User: How does this antibody Fv sit on its target, a DUF1918 domain-containing protein from Streptomyces?

Target: MSGERKRRAWVGDLIHDQDADRRGIVEDVRGGATWVLRPEYGPHRWTSQQPDRLRVIKTREERLRDCDT

Starting design: VH: EVQLVQSGAEVKKPGASVKVSCKASGYNFAEHSLHWVRQAPGQGLEWIGYIFPLFGETTYARKFQGRVTMTADTSTSTVYMELSSLRSEDTAVYYCARNDDTKEGLMDYWGQGTLVTVSS VL: DVQVTQSPSSLSASVGDRVTITCRSSQSLSHDFDNNLLSWYLHKPGKAPQLLIYEASTRASGVPDRFSGSGSGTDFTLTISSLQPEDFATYYCQQTLDDPRTFGQGTKVEIK

A model of the two together, with the target as the first chain:
Amino acid sequence: MSGERKRRAWVGDLIHDQDADRRGIVEDVRGGATWVLRPEYGPHRWTSQQPDRLRVIKTREERLRDCDT
Amino acid sequence: EVQLVQSGAEVKKPGASVKVSCKASGYNFAEHSLHWVRQAPGQGLEWIGYIFPLFGETTYARKFQGRVTMTADTSTSTVYMELSSLRSEDTAVYYCARNDDTKEGLMDYWGQGTLVTVSS
Amino acid sequence: DVQVTQSPSSLSASVGDRVTITCRSSQSLSHDFDNNLLSWYLHKPGKAPQLLIYEASTRASGVPDRFSGSGSGTDFTLTISSLQPEDFATYYCQQTLDDPRTFGQGTKVEIK
């Protein structure tokens, strides 16, 4: 499945951060440069300035669909 | 329950390659990274790298860059670690471990270990 | 690379003793919002390592209360409040802030 287009990580997306090796939800994008991430569980956020290393596992839309069940 | 089952012990000559497998069960294999850590006799634990199977993305410690390759087969829920150009210093027990990234946890489930012996 | 250094390299103790192991990082293991990214493992010969503590002070599931972690920034401590026979093992800290995710050299806890 190589060649599929990468979605740029955006607010509400579930991502894998390759530098941190953590899954998280994009909470905010500050100044177009800093992605604020929260874990799915627990309180401790982190940031990334490397959006190309944030790969989208589920979009916000996909996540919201899963929660409505 | 989460289980990681590794392939059996290997004996190799210097200059050869070894490919160790780690078969996962009990969780969503594609969406959690697997790490490899080794321990040589009389030495401490040494981190080798990880793979995130969904995307096939890998990160290797600089020491192993160019000699290690990790791959994942999602159809069999199996990760492979291949280490090439083996030296006697590569004699170690090799472990795979799942990263628990849902609670900011770390390597919470480990395989049983695979002894790789490099001798002439 | 971020280095972590443990002290002592080994120690001898009796059942019931309070044991303290330290880990010092070459750089701070905290971020703006994040916990200190330092974990502790127990390792016995012939067995896989076992996670004890993550994020400096959070006990992993099933880990007894006698194990506690503390510290922040560059200086961290694992404490075993009352050593039990099953606690004789080698203990490792690991930093997970940055790749490579380096382990300390280990602290062997031996029976006196």

Advisor: Binder residues carry H: or L: for the heavy or light chain, target residues have no prefix, and numbering is sequential along each chain. H:Ser33, H:His35 and H:Asn99 hydrogen-bond to Asp21, on a target strand. Aromatic residues of CDR-H2 cover His16 and Ile57, acidic side chains pair with Arg22, Arg23 and Arg55, and CDR-L1 lies against His44, Arg45 and Thr47. All structures and binding effects here are computed, not measured. Each trial is compared with the baseline, the best design so far.

User: What does H:p.Phe52Tyr do?

Advisor: It is predicted to be strongly deleterious. In CDR-H2, H:Phe52 rests against His16 and Ile57, whereas the tyrosine variant cannot be placed reliably. The added hydroxyl may lack room or a polar partner.

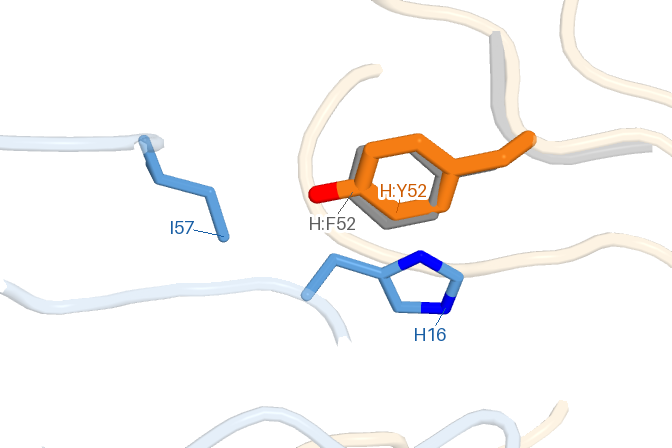
H:p.Phe52Tyr overlaid on the baseline pose, with the old side chain gray, the new one orange, and target residues His16 and Ile57 blue. Throughout, dashed lines are the polar contacts of just the one model drawn; the text follows the consensus of the predictions, so the two can differ.

User: What about L:p.His31Asn/L:p.Asp98Ile?

Advisor: The pair is predicted to be beneficial and becomes the baseline. Neither original residue has a steady target contact. L:Asn31 in CDR-L1 now grazes Arg45 and Trp46, L:Ile98 in CDR-L3 finds no lasting partner, and H:His32 loses its hydrogen bond to Arg23. These contacts do not explain the gain, and neither replacement can be credited alone.

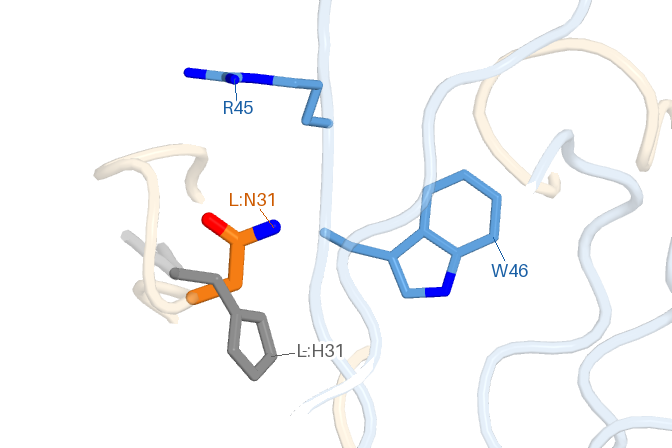
L:p.His31Asn beside Arg45 and Trp46.

User: And H:p.Ser33Thr, in CDR-H1?

Advisor: This replacement is predicted to be deleterious. Threonine keeps the hydrogen bond to Asp21 and adds packing against it and His16. Nearby contacts shift: some form, but H:Glu31 loses its salt bridge to Arg23 and H:Leu54 leaves Ile57. The extra methyl group may disturb a close fit.

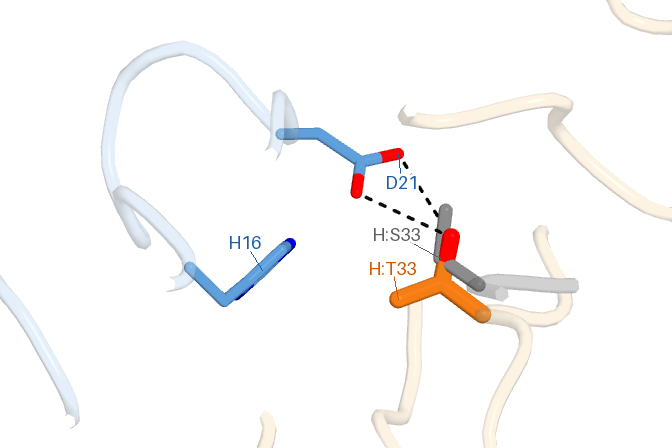
H:p.Ser33Thr with His16 and Asp21.

User: How does H:p.Tyr50Glu/H:p.Lys103Tyr fare?

Advisor: A strongly deleterious effect is predicted, with no dependable binding geometry. H:Tyr50 lies against His16 and Asp21 and hydrogen-bonds to the Gln18 backbone, while H:Lys103 only brushes Arg22. Glutamate would remove the ring and put negative charge near Asp21, a plausible cause that this trial does not isolate.

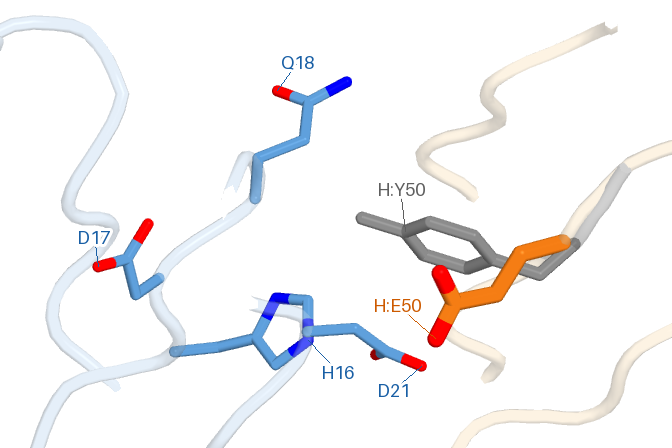
H:p.Tyr50Glu overlaid on the baseline pose near His16, Asp17, Gln18 and Asp21.

User: What happens with H:p.Gly105Trp?

Advisor: It is predicted to be deleterious. This CDR-H3 glycine has no stable contact, whereas tryptophan touches Asp21 and hydrogen-bonds to it. The added contacts do not account for the result; perhaps the loop needs glycine's flexibility or small size.

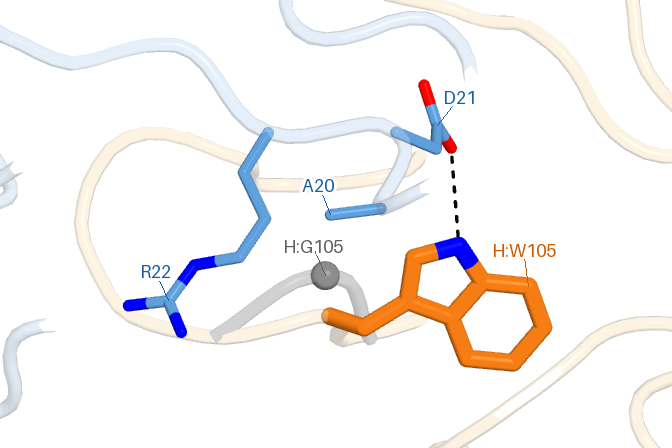
H:p.Gly105Trp beside Ala20, Asp21 and Arg22.

User: And L:p.Arg101Asn, in CDR-L3?

Advisor: The prediction is strongly deleterious. L:Arg101 hydrogen-bonds to the Ala20 backbone and forms a salt bridge with Asp21, and with asparagine no convincing complex emerges. A short, uncharged side chain probably cannot supply the reach or charge that suits this aspartate.

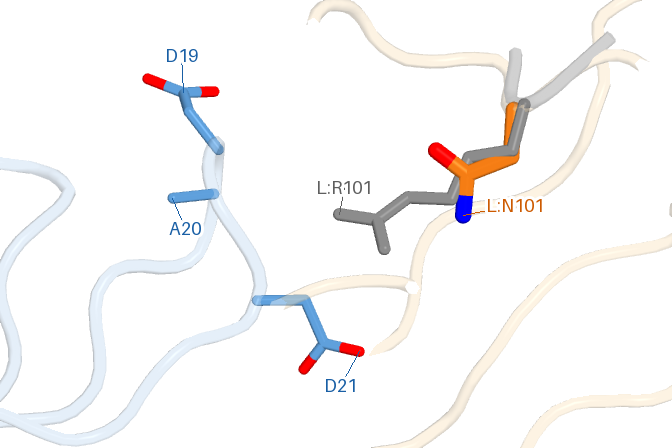
L:p.Arg101Asn overlaid on the baseline pose near Asp19, Ala20 and Asp21.

User: What is the effect of H:p.Phe55Tyr?

Advisor: It is predicted to be deleterious. H:Phe55 in CDR-H2 leans on Arg55 and Ile57. Tyrosine retains Arg55 and gains hydrogen bonds with Arg5 and the Val56 backbone, but gives up Ile57. Nonpolar contact with that isoleucine may be worth more than the new polar bonds.

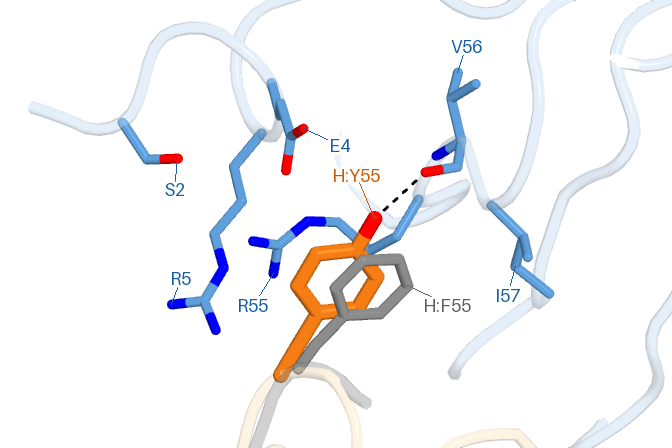
H:p.Phe55Tyr with Arg5, Arg55, Val56 and Ile57.

User: How about H:p.Thr102Val?

Advisor: This one is predicted to be neutral, so threonine stays. H:Thr102 in CDR-H3 skims Pro39 and Tyr41. Valine, similar in shape but nonpolar, settles against Tyr41, apparently to little advantage.

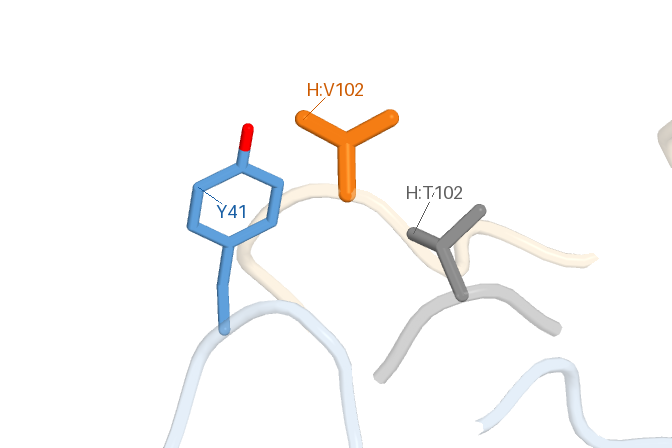
H:p.Thr102Val beside Tyr41, with the baseline binder overlaid on the new pose.

User: What does L:p.Phe33Trp/L:p.Arg101Lys do?

Advisor: Together they are predicted to be deleterious. Tryptophan covers Val36, Arg45, Trp46 and Thr47, as phenylalanine does. Lysine loses arginine's hydrogen bond and salt bridge and only grazes Asp19, Ala20 and Asp21. Positive charge alone may therefore be insufficient, although the larger ring at L:33 could also contribute.

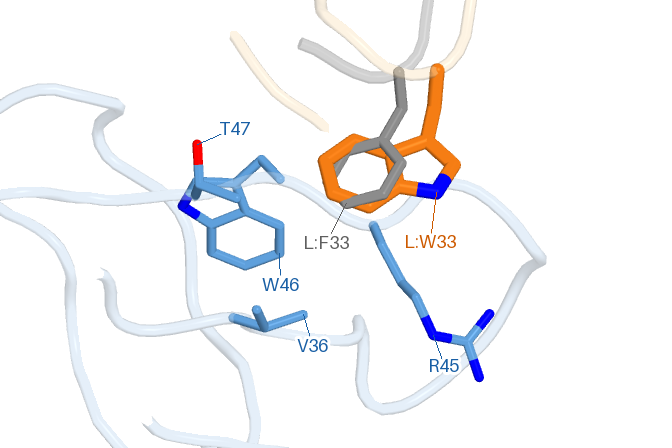
L:p.Phe33Trp with Val36, Arg45, Trp46 and Thr47.

User: And H:p.Ser33Trp/L:p.Arg101Leu?

Advisor: This combination is predicted to be strongly deleterious, leaving the binder's position uncertain. Both original side chains bond to Asp21. Tryptophan probably crowds the site, and leucine cannot pair with a carboxylate, but their effects cannot be separated.

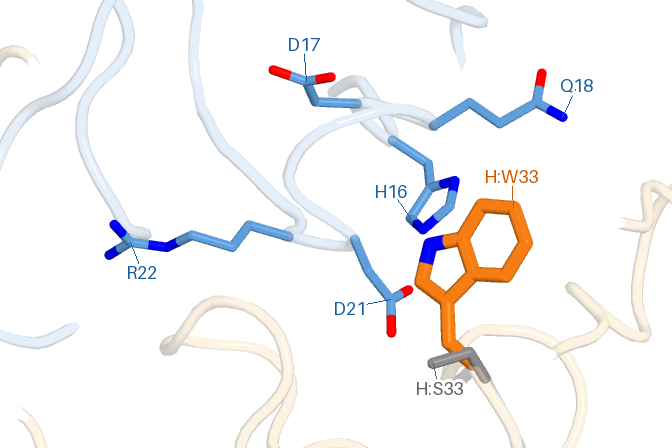
H:p.Ser33Trp overlaid on the baseline pose near His16, Asp17, Gln18, Asp21 and Arg22.

User: What happens with L:p.Asp99Thr?

Advisor: It is predicted to be beneficial and joins the baseline. The CDR-L3 aspartate hardly reaches Gln18 and Asp19. Threonine hydrogen-bonds to the Asp19 backbone through both its side chain and its own backbone. Removing a negative charge beside Asp19 plausibly lets the two loops approach each other.

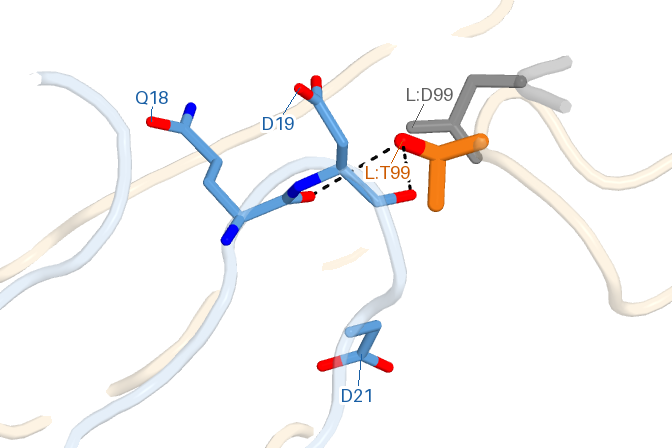
L:p.Asp99Thr with Gln18, Asp19 and Asp21.

User: How does H:p.Glu31Ala/L:p.Arg101Thr fare?

Advisor: The predicted effect is strongly deleterious, and no trustworthy complex results. In the baseline, H:Glu31 pairs with Arg23 and touches Ile57, while L:Arg101 pairs with Asp21. Neither new residue can form a salt bridge. The result fits the other L:Arg101 variants, though alanine may share responsibility.

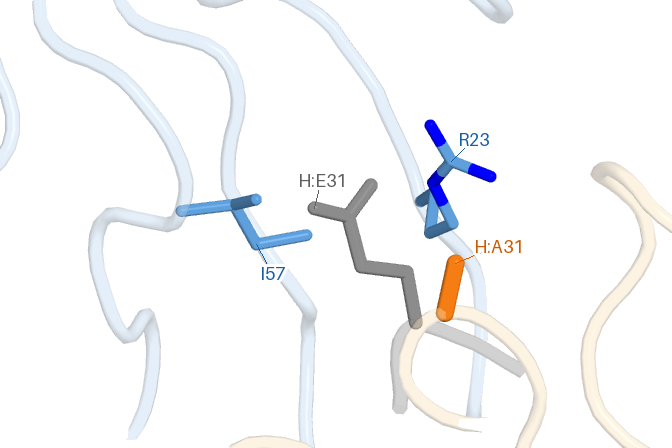
H:p.Glu31Ala overlaid on the baseline pose near Arg23 and Ile57.

User: What about H:p.Glu31Asp?

Advisor: It is predicted to be neutral, and glutamate is kept. The shorter acid in CDR-H1 preserves the salt bridge to Arg23 but no longer meets Ile57, suggesting that this residue's packing is dispensable.

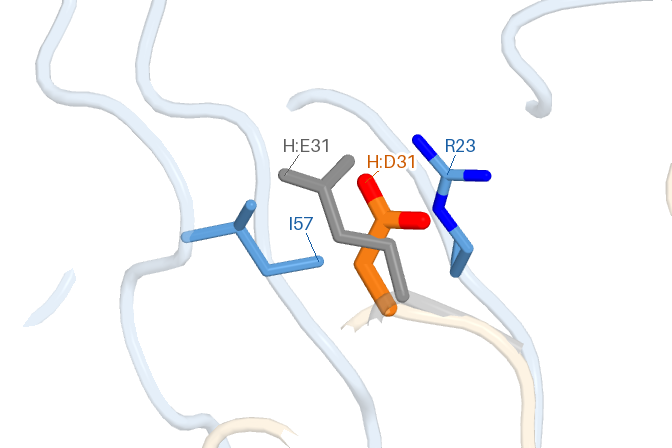
H:p.Glu31Asp with Arg23 and Ile57.

User: And L:p.Ile98His?

Advisor: A neutral effect is predicted, leaving the baseline unchanged. L:Ile98 by now rests against Asp19. Histidine has no persistent contact, and the backbone-to-backbone bond between L:Thr99 and Asp19 disappears. Neither contact seems decisive.

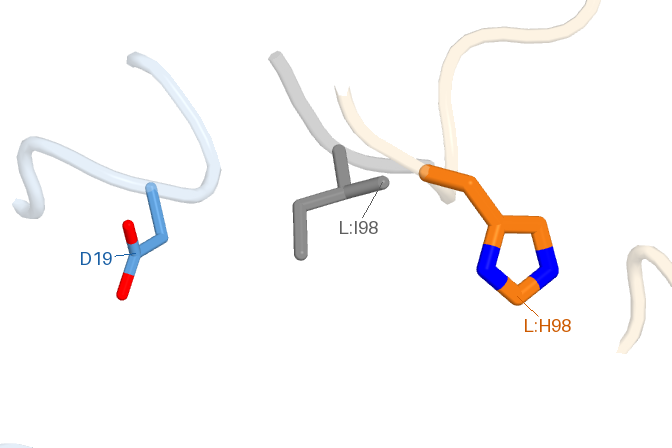
L:p.Ile98His beside Asp19.

User: What does H:p.Glu57Asp do?

Advisor: This replacement is predicted to be beneficial and is carried forward. Either acid at this CDR-H2 position lies against Gln18 and Arg55 and forms a salt bridge with the latter. Aspartate trades a hydrogen bond to His16 for one to Gln18, and H:Phe52 gains contact with Arg23. The shorter side chain may let the loop fit more closely while preserving the charge pair.

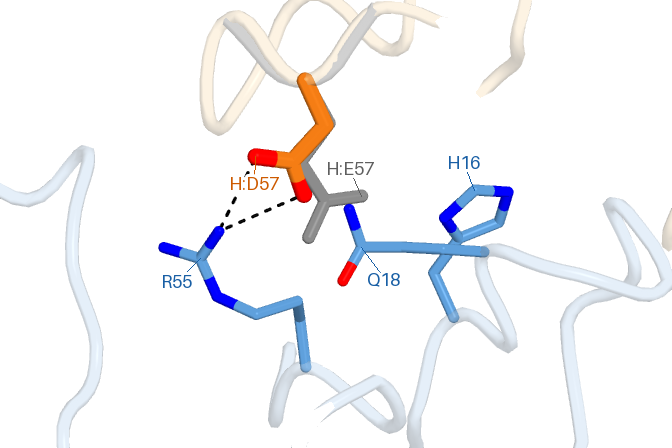
H:p.Glu57Asp with His16, Gln18 and Arg55.

User: How about H:p.Asp101Arg, in CDR-H3?

Advisor: It is predicted to be neutral, so aspartate remains. Both residues lie against Arg23. Arginine adds a backbone-to-backbone hydrogen bond there but brings like charges together. H:Glu31 also loses its backbone bond to Arg23 and its Ile57 contact, and H:Phe52 leaves Arg23. The gain and losses may cancel.

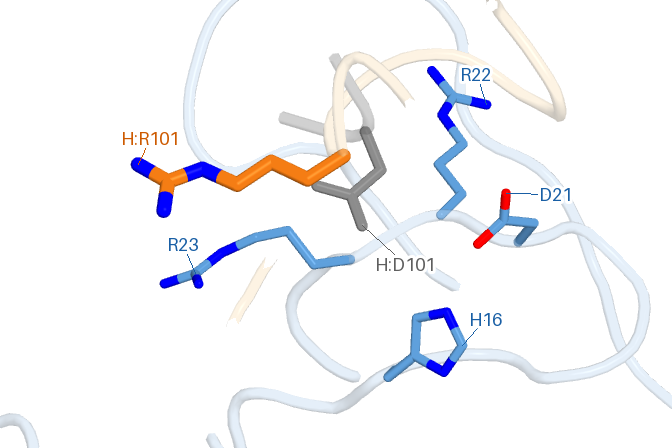
H:p.Asp101Arg with His16, Asp21, Arg22 and Arg23.

User: What is the effect of H:p.Tyr50Gln?

Advisor: The prediction is deleterious. Glutamine still touches Asp21 but loses tyrosine's contact with His16 and its hydrogen bond to the Gln18 backbone, while H:Phe52 parts from Arg23. Tyrosine probably suits this spot because its ring provides a broad surface and holds the hydroxyl within reach of that backbone.

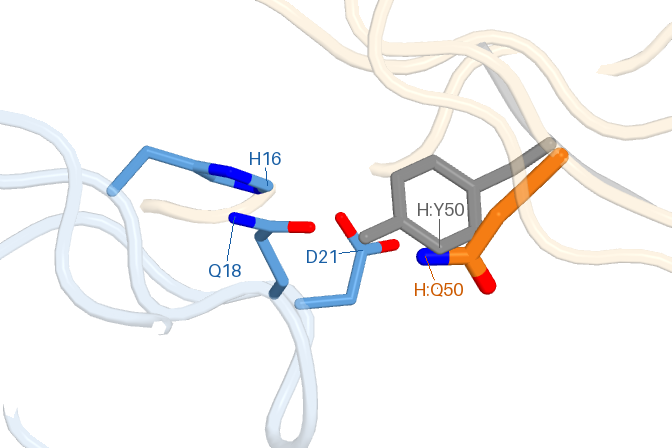
H:p.Tyr50Gln with His16, Gln18 and Asp21.

User: And H:p.Leu54Ser/L:p.Glu55Thr?

Advisor: The pair is predicted to be deleterious. H:Leu54 in CDR-H2 covers Ile57, and L:Glu55 in CDR-L2 hydrogen-bonds to His44; neither smaller residue holds a target contact. H:Thr102 gains Tyr41, but H:Glu31 loses Ile57 and L:Thr99 loses a bond to the Gln18 backbone. Either replacement, or both, could be responsible.

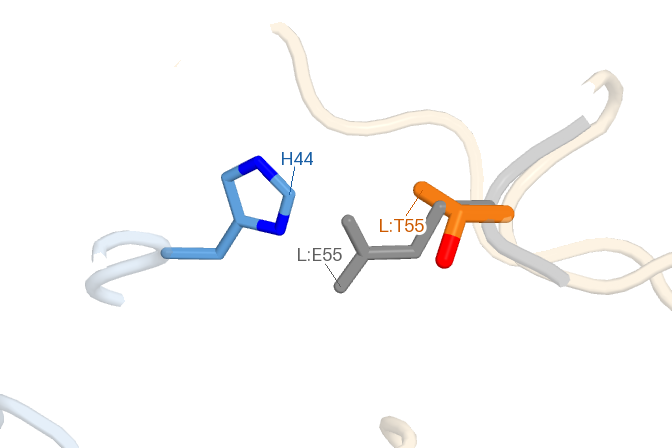
L:p.Glu55Thr beside His44.

User: Which design is best overall?

Advisor: The one carrying H:p.Glu57Asp/L:p.His31Asn/L:p.Asp98Ile/L:p.Asp99Thr is predicted to be far better than the start, and its interface is modelled with confidence.

Final design: VH: EVQLVQSGAEVKKPGASVKVSCKASGYNFAEHSLHWVRQAPGQGLEWIGYIFPLFGDTTYARKFQGRVTMTADTSTSTVYMELSSLRSEDTAVYYCARNDDTKEGLMDYWGQGTLVTVSS VL: DVQVTQSPSSLSASVGDRVTITCRSSQSLSNDFDNNLLSWYLHKPGKAPQLLIYEASTRASGVPDRFSGSGSGTDFTLTISSLQPEDFATYYCQQTLITPRTFGQGTKVEIK

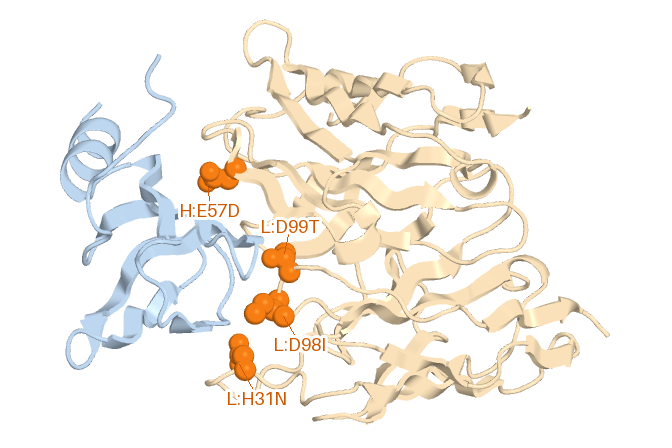
The whole final complex, with the target pale blue, the binder pale orange, and side chains that differ from the start as orange spheres.

User: What does this target want from a binder?

Advisor: The predictions favor a close polar fit around Asp21, with hydrogen bonds from H:Ser33, H:His35 and H:Asn99, and a small H:Gly105 nearby. They also favor arginine at L:101, which bonds to the Ala20 backbone and, in some models, pairs with Asp21. Every variant lacking it fares worse, although only asparagine is tested alone.

Across His16, Arg55 and Ile57, they favor tyrosine at H:50, nonpolar H:Phe52, H:Leu54 and H:Phe55, and a short acid at H:57. Either acid at H:31 serves Arg23. In the light chain, uncharged L:Thr99 suits the Asp19 backbone, while in the final model L:Asn31 bonds to the Arg45 backbone, L:Phe33 covers the patch around Trp46, and L:Glu55 bonds to His44. H:101, H:102 and L:98 tolerate the alternatives tried.

The predictions argue against adding bulk around Asp21, placing acids close to Asp19 or Asp21, putting hydroxyls on the CDR-H2 phenylalanines, and giving up that loop's cover of His16 and Ile57.